# Fitting a nanobody to a strand edge and a helix

How does a binder grip a surface where greasy side chains sit right next to charged ones? The site here mixes valine, isoleucine and phenylalanine with several acidic and a few basic residues, spread over strand, helix and loop. Burying the hydrophobic groups is favorable, but shutting water away from their charged neighbors is costly unless the binder supplies polar partners.

The target is the molybdopterin synthase sulfur carrier subunit from Euryarchaeota, and the binder is a nanobody. All structures and outcomes here are model predictions, not experimental results.

Target sequence: MVKVKLFANFREIAGVREVEIDARDVYELLNKLVVEFPKMRELVFEGDRVREYVNIMVNEDLVRGNKDLSPSDVVAIFPPVSGGK

Starting nanobody: QVQLVESGGGLVQAGGSLRLSCAASGRTFSINSMAWFRQAPGKEREFVAAVRGYTLKVYADSVKGRFTISRDNAKNTVFLQMNSLKPEDTAVYYCAAALRRIFLLDPEEYDYWGQGTQVTVSS

Here is the predicted structure of the unmutated complex.
């Protein structure tokens, strides 16, 4: 399972700072996450697309688009930074 | 019908470890989720950890990094490995199960409960 660290409003919605999810890539992980925490859906997705301004890190590297995951990976999810696009 | 029996509780010194087991019997193939809750005297029942199938594990912030929930391949037994125990972990630990997809952190959503096992952590 992949470790998922939740920050800010994601953590507030989940009620926990971390979950472990079995997912092969980032998009599968995000879909499973919003199924578990439905209130996150509007923060992560616009329709069927991942919002461009949600920040996702894999092992401390910022990731754009989909990326394959290994069980040893750590994913962090957090809201837009101030002053970003 | 599902029956749950906890075991593995006891007295341990702070910094020590315990492993709790929850054996499920009955219609165990229908179990969607299993969880551990705990209740200290004078407090409300508190979420500790949960597992949904083999796809999701959730931990309370107070136990993250110290406790590990696991499930065997047959989904008949769930374990709680408790390391680096603190006096604040002293409580009766309850195993719970749900046959349907539920919100894992809410004790009122679980339909099946064990009798509980006492964990006492001395300083």

Residues are numbered sequentially along each chain, not by an antibody scheme. Each round makes one edit to the baseline, meaning the best design so far. The first baseline is the starting nanobody, which the model cannot place on the target with confidence.

## Round 1: Thr55→Lys

Checked in silico, Thr55→Lys in the binder's CDR2 loop looks like a downgrade. A short, branched side chain gives way to a long, positive one. Neither version settles into a reliable pose, so no contact explains the drop. Thr55 stays.

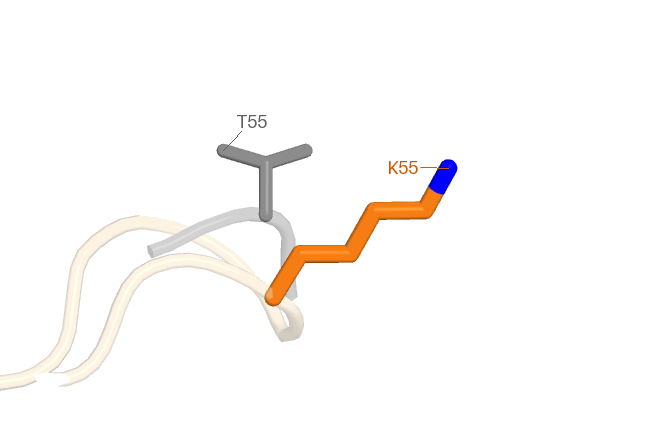
Thr55→Lys with the old binder laid onto the new pose and no target residue near enough to draw; close-ups show the old side chain in gray, the new in orange and target residues in blue. Dashes in these pictures mark polar contacts in a single prediction; some don't hold up in repeat predictions, and the text doesn't count them.

## Round 2: Lys57→Ile

In the computational screen, Lys57→Ile is predicted to leave binding about unchanged. This CDR2 edit replaces a flexible, charged side chain with a compact hydrophobic one, but the placement is uncertain both before and after. The baseline keeps Lys57.

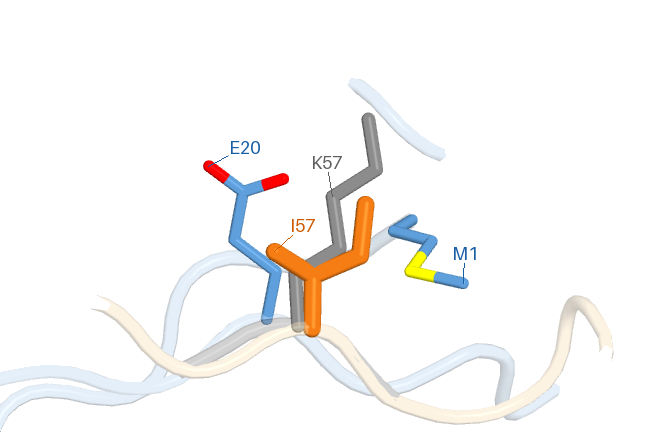
Lys57→Ile beside the target's Met1 and Glu20.

## Round 3: Leu56→Ile

Flagging Leu56→Ile, also in CDR2: it is predicted to bind more tightly than the baseline. A credible pose now appears, with Ile56 resting against the target's Ile21 on the strand and Glu36 on the helix.

Leucine and isoleucine are the same size, but isoleucine branches at the beta carbon, next to the backbone, and tends to favor an extended chain. That may help CDR2 line up with the target's strand. Ile56 joins the baseline.

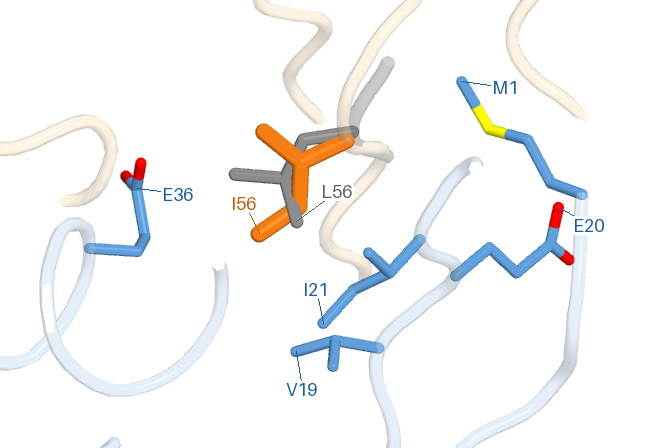
Leu56→Ile among the target's Met1, Val19, Glu20, Ile21 and Glu36.

## Round 4: Lys57→Ile

Think of Lys57→Ile, now on the Ile56 background, as a neutral edit for predicted binding. Lys57 lies against the target's Met1 and Glu20 and forms a backbone-to-backbone hydrogen bond with Glu20. Isoleucine keeps that bond and the Met1 contact, losing only the packing against Glu20.

The positive charge therefore seems dispensable, even beside a glutamate. With nothing gained, Lys57 remains.

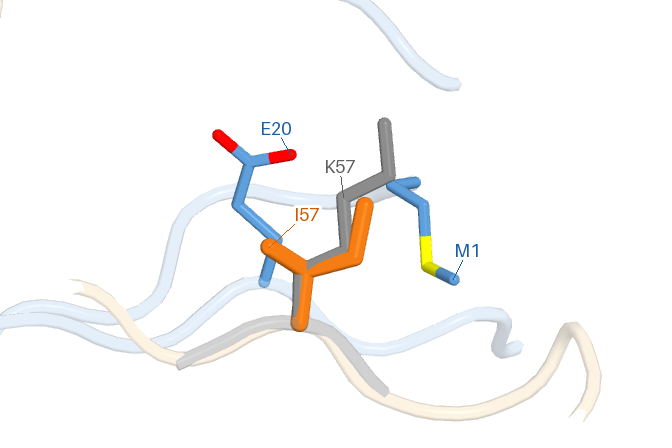
Lys57→Ile on the Ile56 background, with the target's Met1 and Glu20.

## Round 5: Leu104→Ala

Run through the model, Leu104→Ala looks like a major downgrade. Leu104, in the binder's CDR3, leans on the target's Glu36, and with alanine there the complex no longer has a dependable pose. A lone methyl group probably cannot span the gap to the helix or support the loop as leucine does. Leu104 is retained.

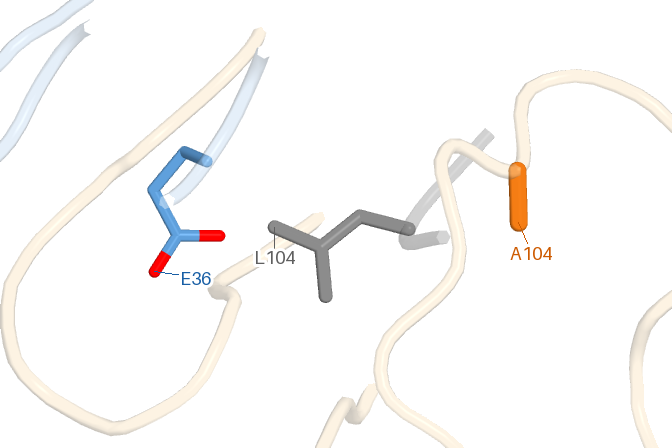
Leu104→Ala near the target's Glu36.

## Round 6: Thr55→His

The screen predicts that Thr55→His weakens binding sharply. In the baseline, Thr55 hydrogen-bonds to the target's Asp22, backbone to backbone. With histidine, the placement becomes uncertain.

Histidine has the same backbone atoms, so the side chain presumably matters through fit or loop shape. Both lysine and histidine are larger than threonine and lack its beta branch, and both fare worse. Thr55 stays.

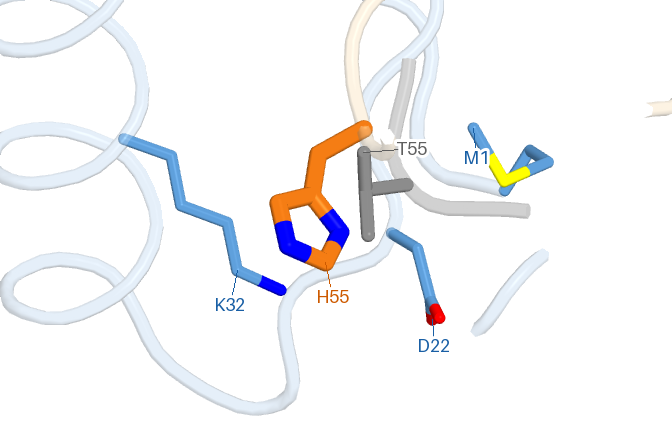
Thr55→His with the target's Met1, Asp22 and Lys32.

## Round 7: Lys57→Leu

Next comes Lys57→Leu, predicted to be looser than the baseline. The model can no longer place the binder firmly, so the contacts of Lys57 with the target's Met1 and Glu20 have no reliable replacement.

Lost charge is an unlikely explanation on its own, since isoleucine is tolerated. Leucine may instead suit this stretch less well than slender lysine or strand-favoring isoleucine. The edit is dropped.

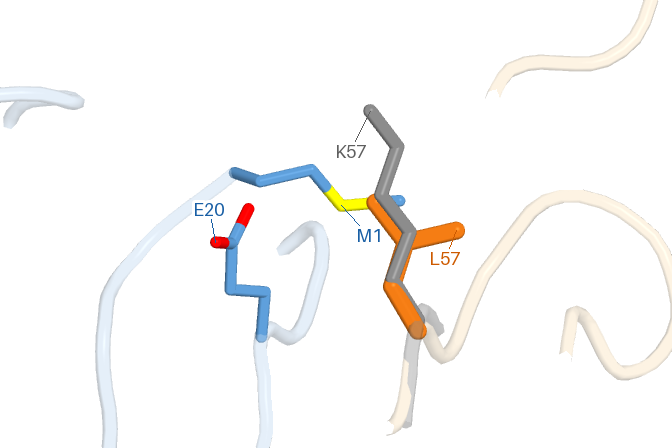
Lys57→Leu next to the target's Met1 and Glu20.

## Round 8: Leu104→Gly

Think of Leu104→Gly as a steep downgrade to predicted binding. Glycine removes the side chain that meets the target's Glu36 and makes the backbone more flexible. As with alanine, no convincing pose survives, which suggests that this CDR3 position needs some bulk. Leu104 stays.

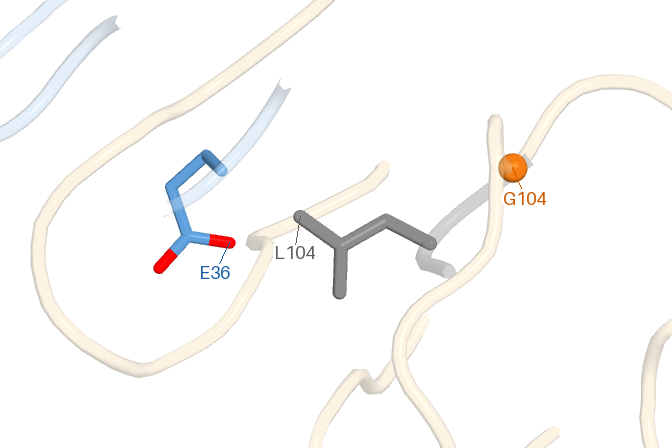
Leu104→Gly near the target's Glu36.

## Round 9: Tyr54→Lys

Checked in silico, Tyr54→Lys looks like an upgrade. Old and new side chains alike only graze the target's Met1 and Asp22. The visible change is next door in CDR2, where Thr55 now nestles against the target's Lys32.

The benefit thus appears indirect: removing the aromatic ring may let the loop settle closer to the helix. Lysine also brings a charge opposite to that of Asp22, but no salt bridge appears. Lys54 is carried forward.

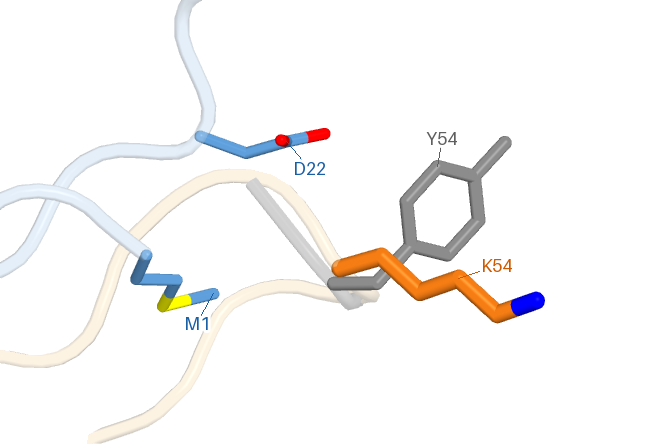
Tyr54→Lys alongside the target's Met1 and Asp22.

## Round 10: Leu104→His

In the screen, Leu104→His is predicted to leave binding roughly where it is. Histidine only brushes the target's Glu36, where leucine sits more snugly. Elsewhere, the binder's Ile56 reaches the target's Phe37, Phe103 meets Ala14, and Leu105 meets Val16.

These gains may offset the lighter touch. Since histidine holds up where alanine and glycine do not, size seems to matter more than greasiness at this position. The baseline keeps Leu104.

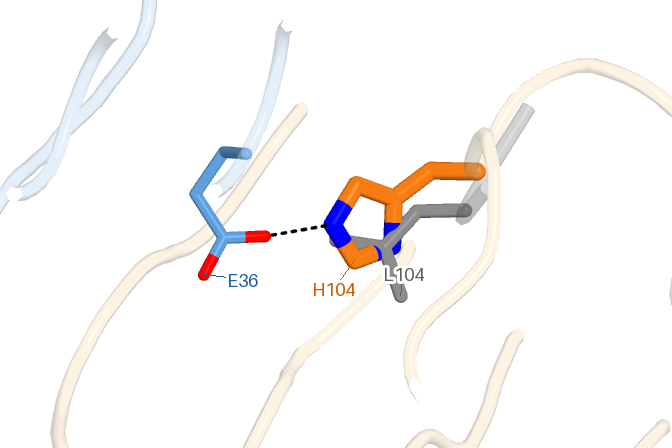
Leu104→His beside the target's Glu36.

## Round 11: Arg101→His

Flagging Arg101→His in CDR3: the model expects tighter binding than the baseline. Arg101 touches the target's Val35 and hydrogen-bonds to its backbone. Histidine keeps the touch and gives up the bond, while the binder's Arg52 gains packing against the target's Glu36.

An exposed hydrogen bond competes with water and can be worth little. The shorter histidine may allow a better fit around the end of the helix. His101 enters the baseline.

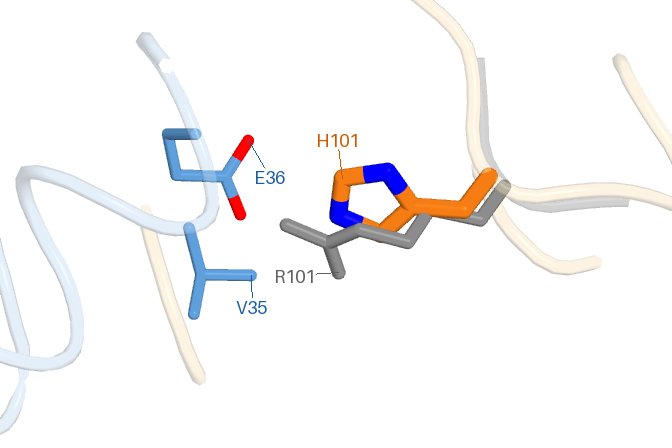
Arg101→His with the target's Val35 and Glu36.

## Round 12: Ile56→Tyr

Think of Ile56→Tyr as a large downgrade to modelled binding. By now, Ile56 is tucked against the target's Val19, Ile21 and Glu36, and tyrosine leaves the binder without a trustworthy pose.

A broad ring with a polar tip is probably a poor match for this spot between strand and helix. Given that isoleucine also beats leucine, the position seems to want a compact, beta-branched shape. Ile56 stays.

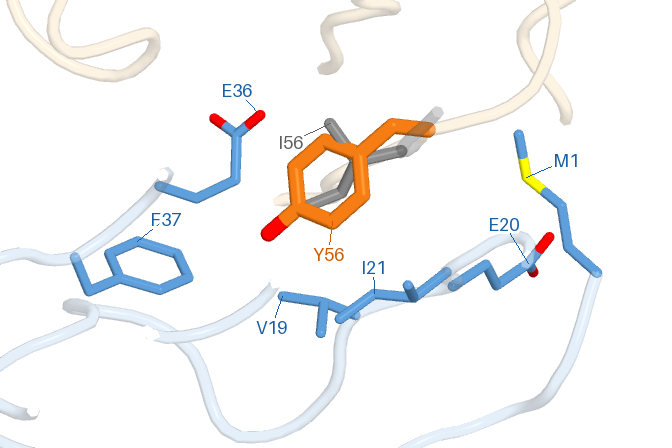
Ile56→Tyr laid onto the earlier design's pose, with the target's Met1, Val19, Glu20, Ile21, Glu36 and Phe37.

## Round 13: Arg52→Lys

Put to the model, Arg52→Lys looks like a severe downgrade. Arg52, in CDR2, forms a salt bridge with the target's Glu36. Lysine still touches Glu36 and reaches Phe37, but the bridge is gone.

The rest of the interface shifts too. The binder's Ile56 picks up the target's Leu33 and Phe37, and His101 hydrogen-bonds to the Glu36 backbone. In the framework, however, Asp61 loses its packing and hydrogen bond with the target's Arg17, and Lys64 its packing against Glu18.

Arginine's longer reach and flat guanidinium group probably hold a geometry that charge alone cannot. Arg52 is kept.

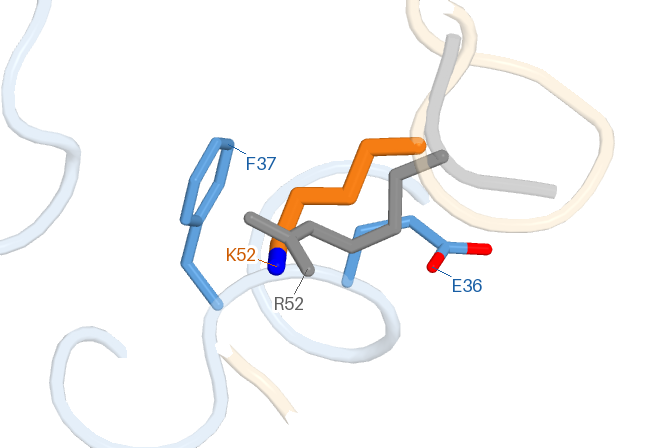
Arg52→Lys with the old binder laid onto the new pose, near the target's Glu36 and Phe37.

## Round 14: Lys54→Asn

The screen predicts little change in binding from Lys54→Asn. Like lysine, asparagine just skims the target's Met1 and Asp22. A neutral residue doing about as well suggests that the gain in round 9 owes more to losing tyrosine than to adding charge. Lys54 remains.

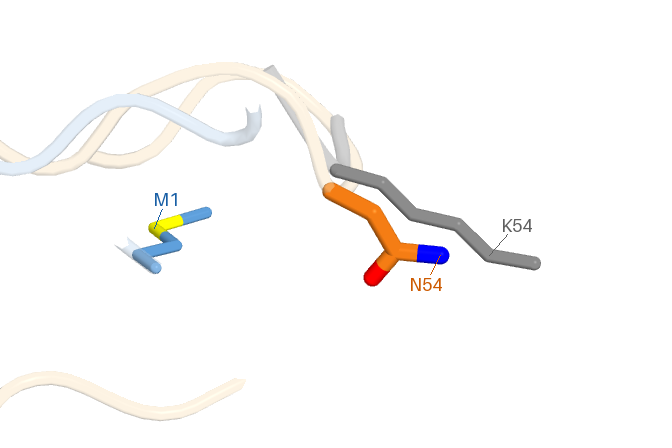
Lys54→Asn near the target's Met1.

## Round 15: Val58→Ile

Now for Val58→Ile in CDR2, predicted to be tighter than the baseline. Valine sits against the target's Val16 and Val19, and isoleucine keeps both while extending to Phe37. The binder's Arg52 no longer packs against Glu36, though their salt bridge persists, and His101 lets go of Val35.

One extra carbon, with the beta branch preserved, likely fills this hydrophobic patch well enough to outweigh those losses. Ile58 is carried forward.

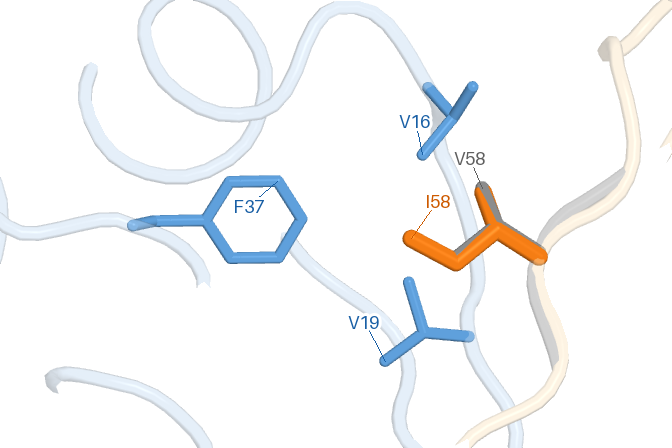
Val58→Ile with the target's Val16, Val19 and Phe37.

## Round 16: Leu99→Thr

Think of Leu99→Thr as neutral for predicted binding. Neither side chain at this CDR3 position makes lasting contact with the target, which is consistent with a smaller, more polar residue making little difference. Leu99 stays.

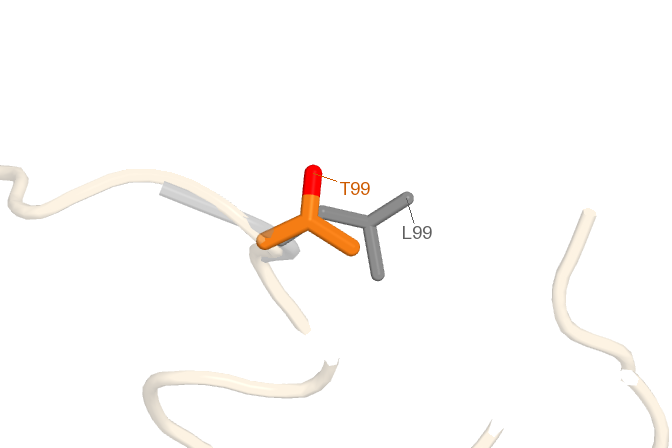
Leu99→Thr, with no target residue near enough to draw.

## Round 17: Ile58→Leu

Checked in silico, Ile58→Leu looks like a big downgrade. Leucine still meets the target's Val19 and Phe37 but loses Val16, which both valine and isoleucine touch. Moving the branch one carbon outward probably leaves a gap near the backbone and may make the extended conformation less favorable. Ile58 stays.

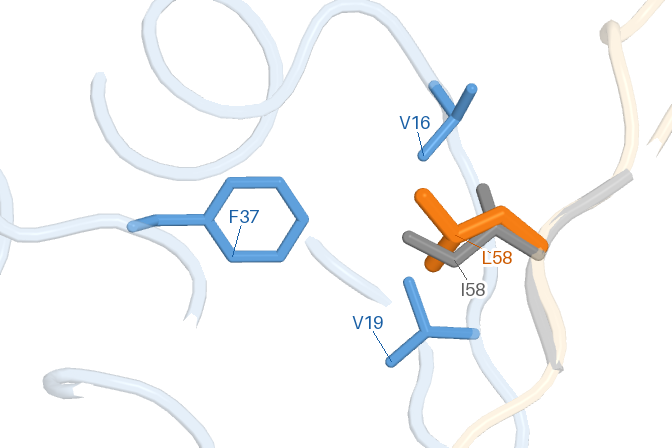
Ile58→Leu with the target's Val16, Val19 and Phe37.

## The resulting design

The best design is the one from round 15, carrying Tyr54→Lys/Leu56→Ile/Val58→Ile/Arg101→His. It is predicted to bind far better than the starting nanobody, and the model is confident about its interface.

Final nanobody: QVQLVESGGGLVQAGGSLRLSCAASGRTFSINSMAWFRQAPGKEREFVAAVRGKTIKIYADSVKGRFTISRDNAKNTVFLQMNSLKPEDTAVYYCAAALRHIFLLDPEEYDYWGQGTQVTVSS

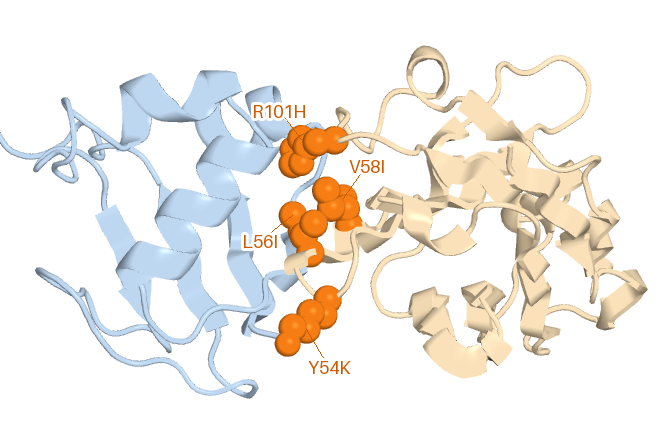
The whole final complex, with the target in pale blue, the binder in pale orange and side chains that differ from the start as orange spheres.

## What this target wants

The predictions favor a CDR2 that runs along the target's strand, with the backbones of Thr55 and Lys57 hydrogen-bonded to those of the target's Asp22 and Glu20. Beta-branched side chains do best through most of this stretch. Thr55 rests on the target's Lys32, Ile56 on Ile21 and Glu36, and Ile58 on the patch formed by Val16, Val19 and Phe37. Position 57, against the target's Met1, accepts lysine or isoleucine.

Around that core, the modelled interface pairs charges: the binder's Arg52 with the target's Glu36, and framework residues Asp61 and Lys64 with Arg17 and Glu18. In CDR3, Phe103 covers the target's Phe37 and Leu105 lies against Gly15. Of these binder residues, only Arg52 is tested by an edit.

At the margins, the predictions favor lysine or asparagine at binder position 54 and histidine over arginine at 101, while 99 takes leucine or threonine. Position 104 seems to need bulk, from leucine or histidine, although it is not among the final design's steady contacts.

The predictions argue against lysine or histidine at 55, tyrosine at 56, and alanine or glycine at 104. They also warn against swaps that look conservative: lysine for arginine at 52, and leucine for isoleucine at 56 or 58, with leucine disfavored at 57 too. On this surface, matching a side chain's charge or hydrophobicity appears to be insufficient without the reach and branching to fit.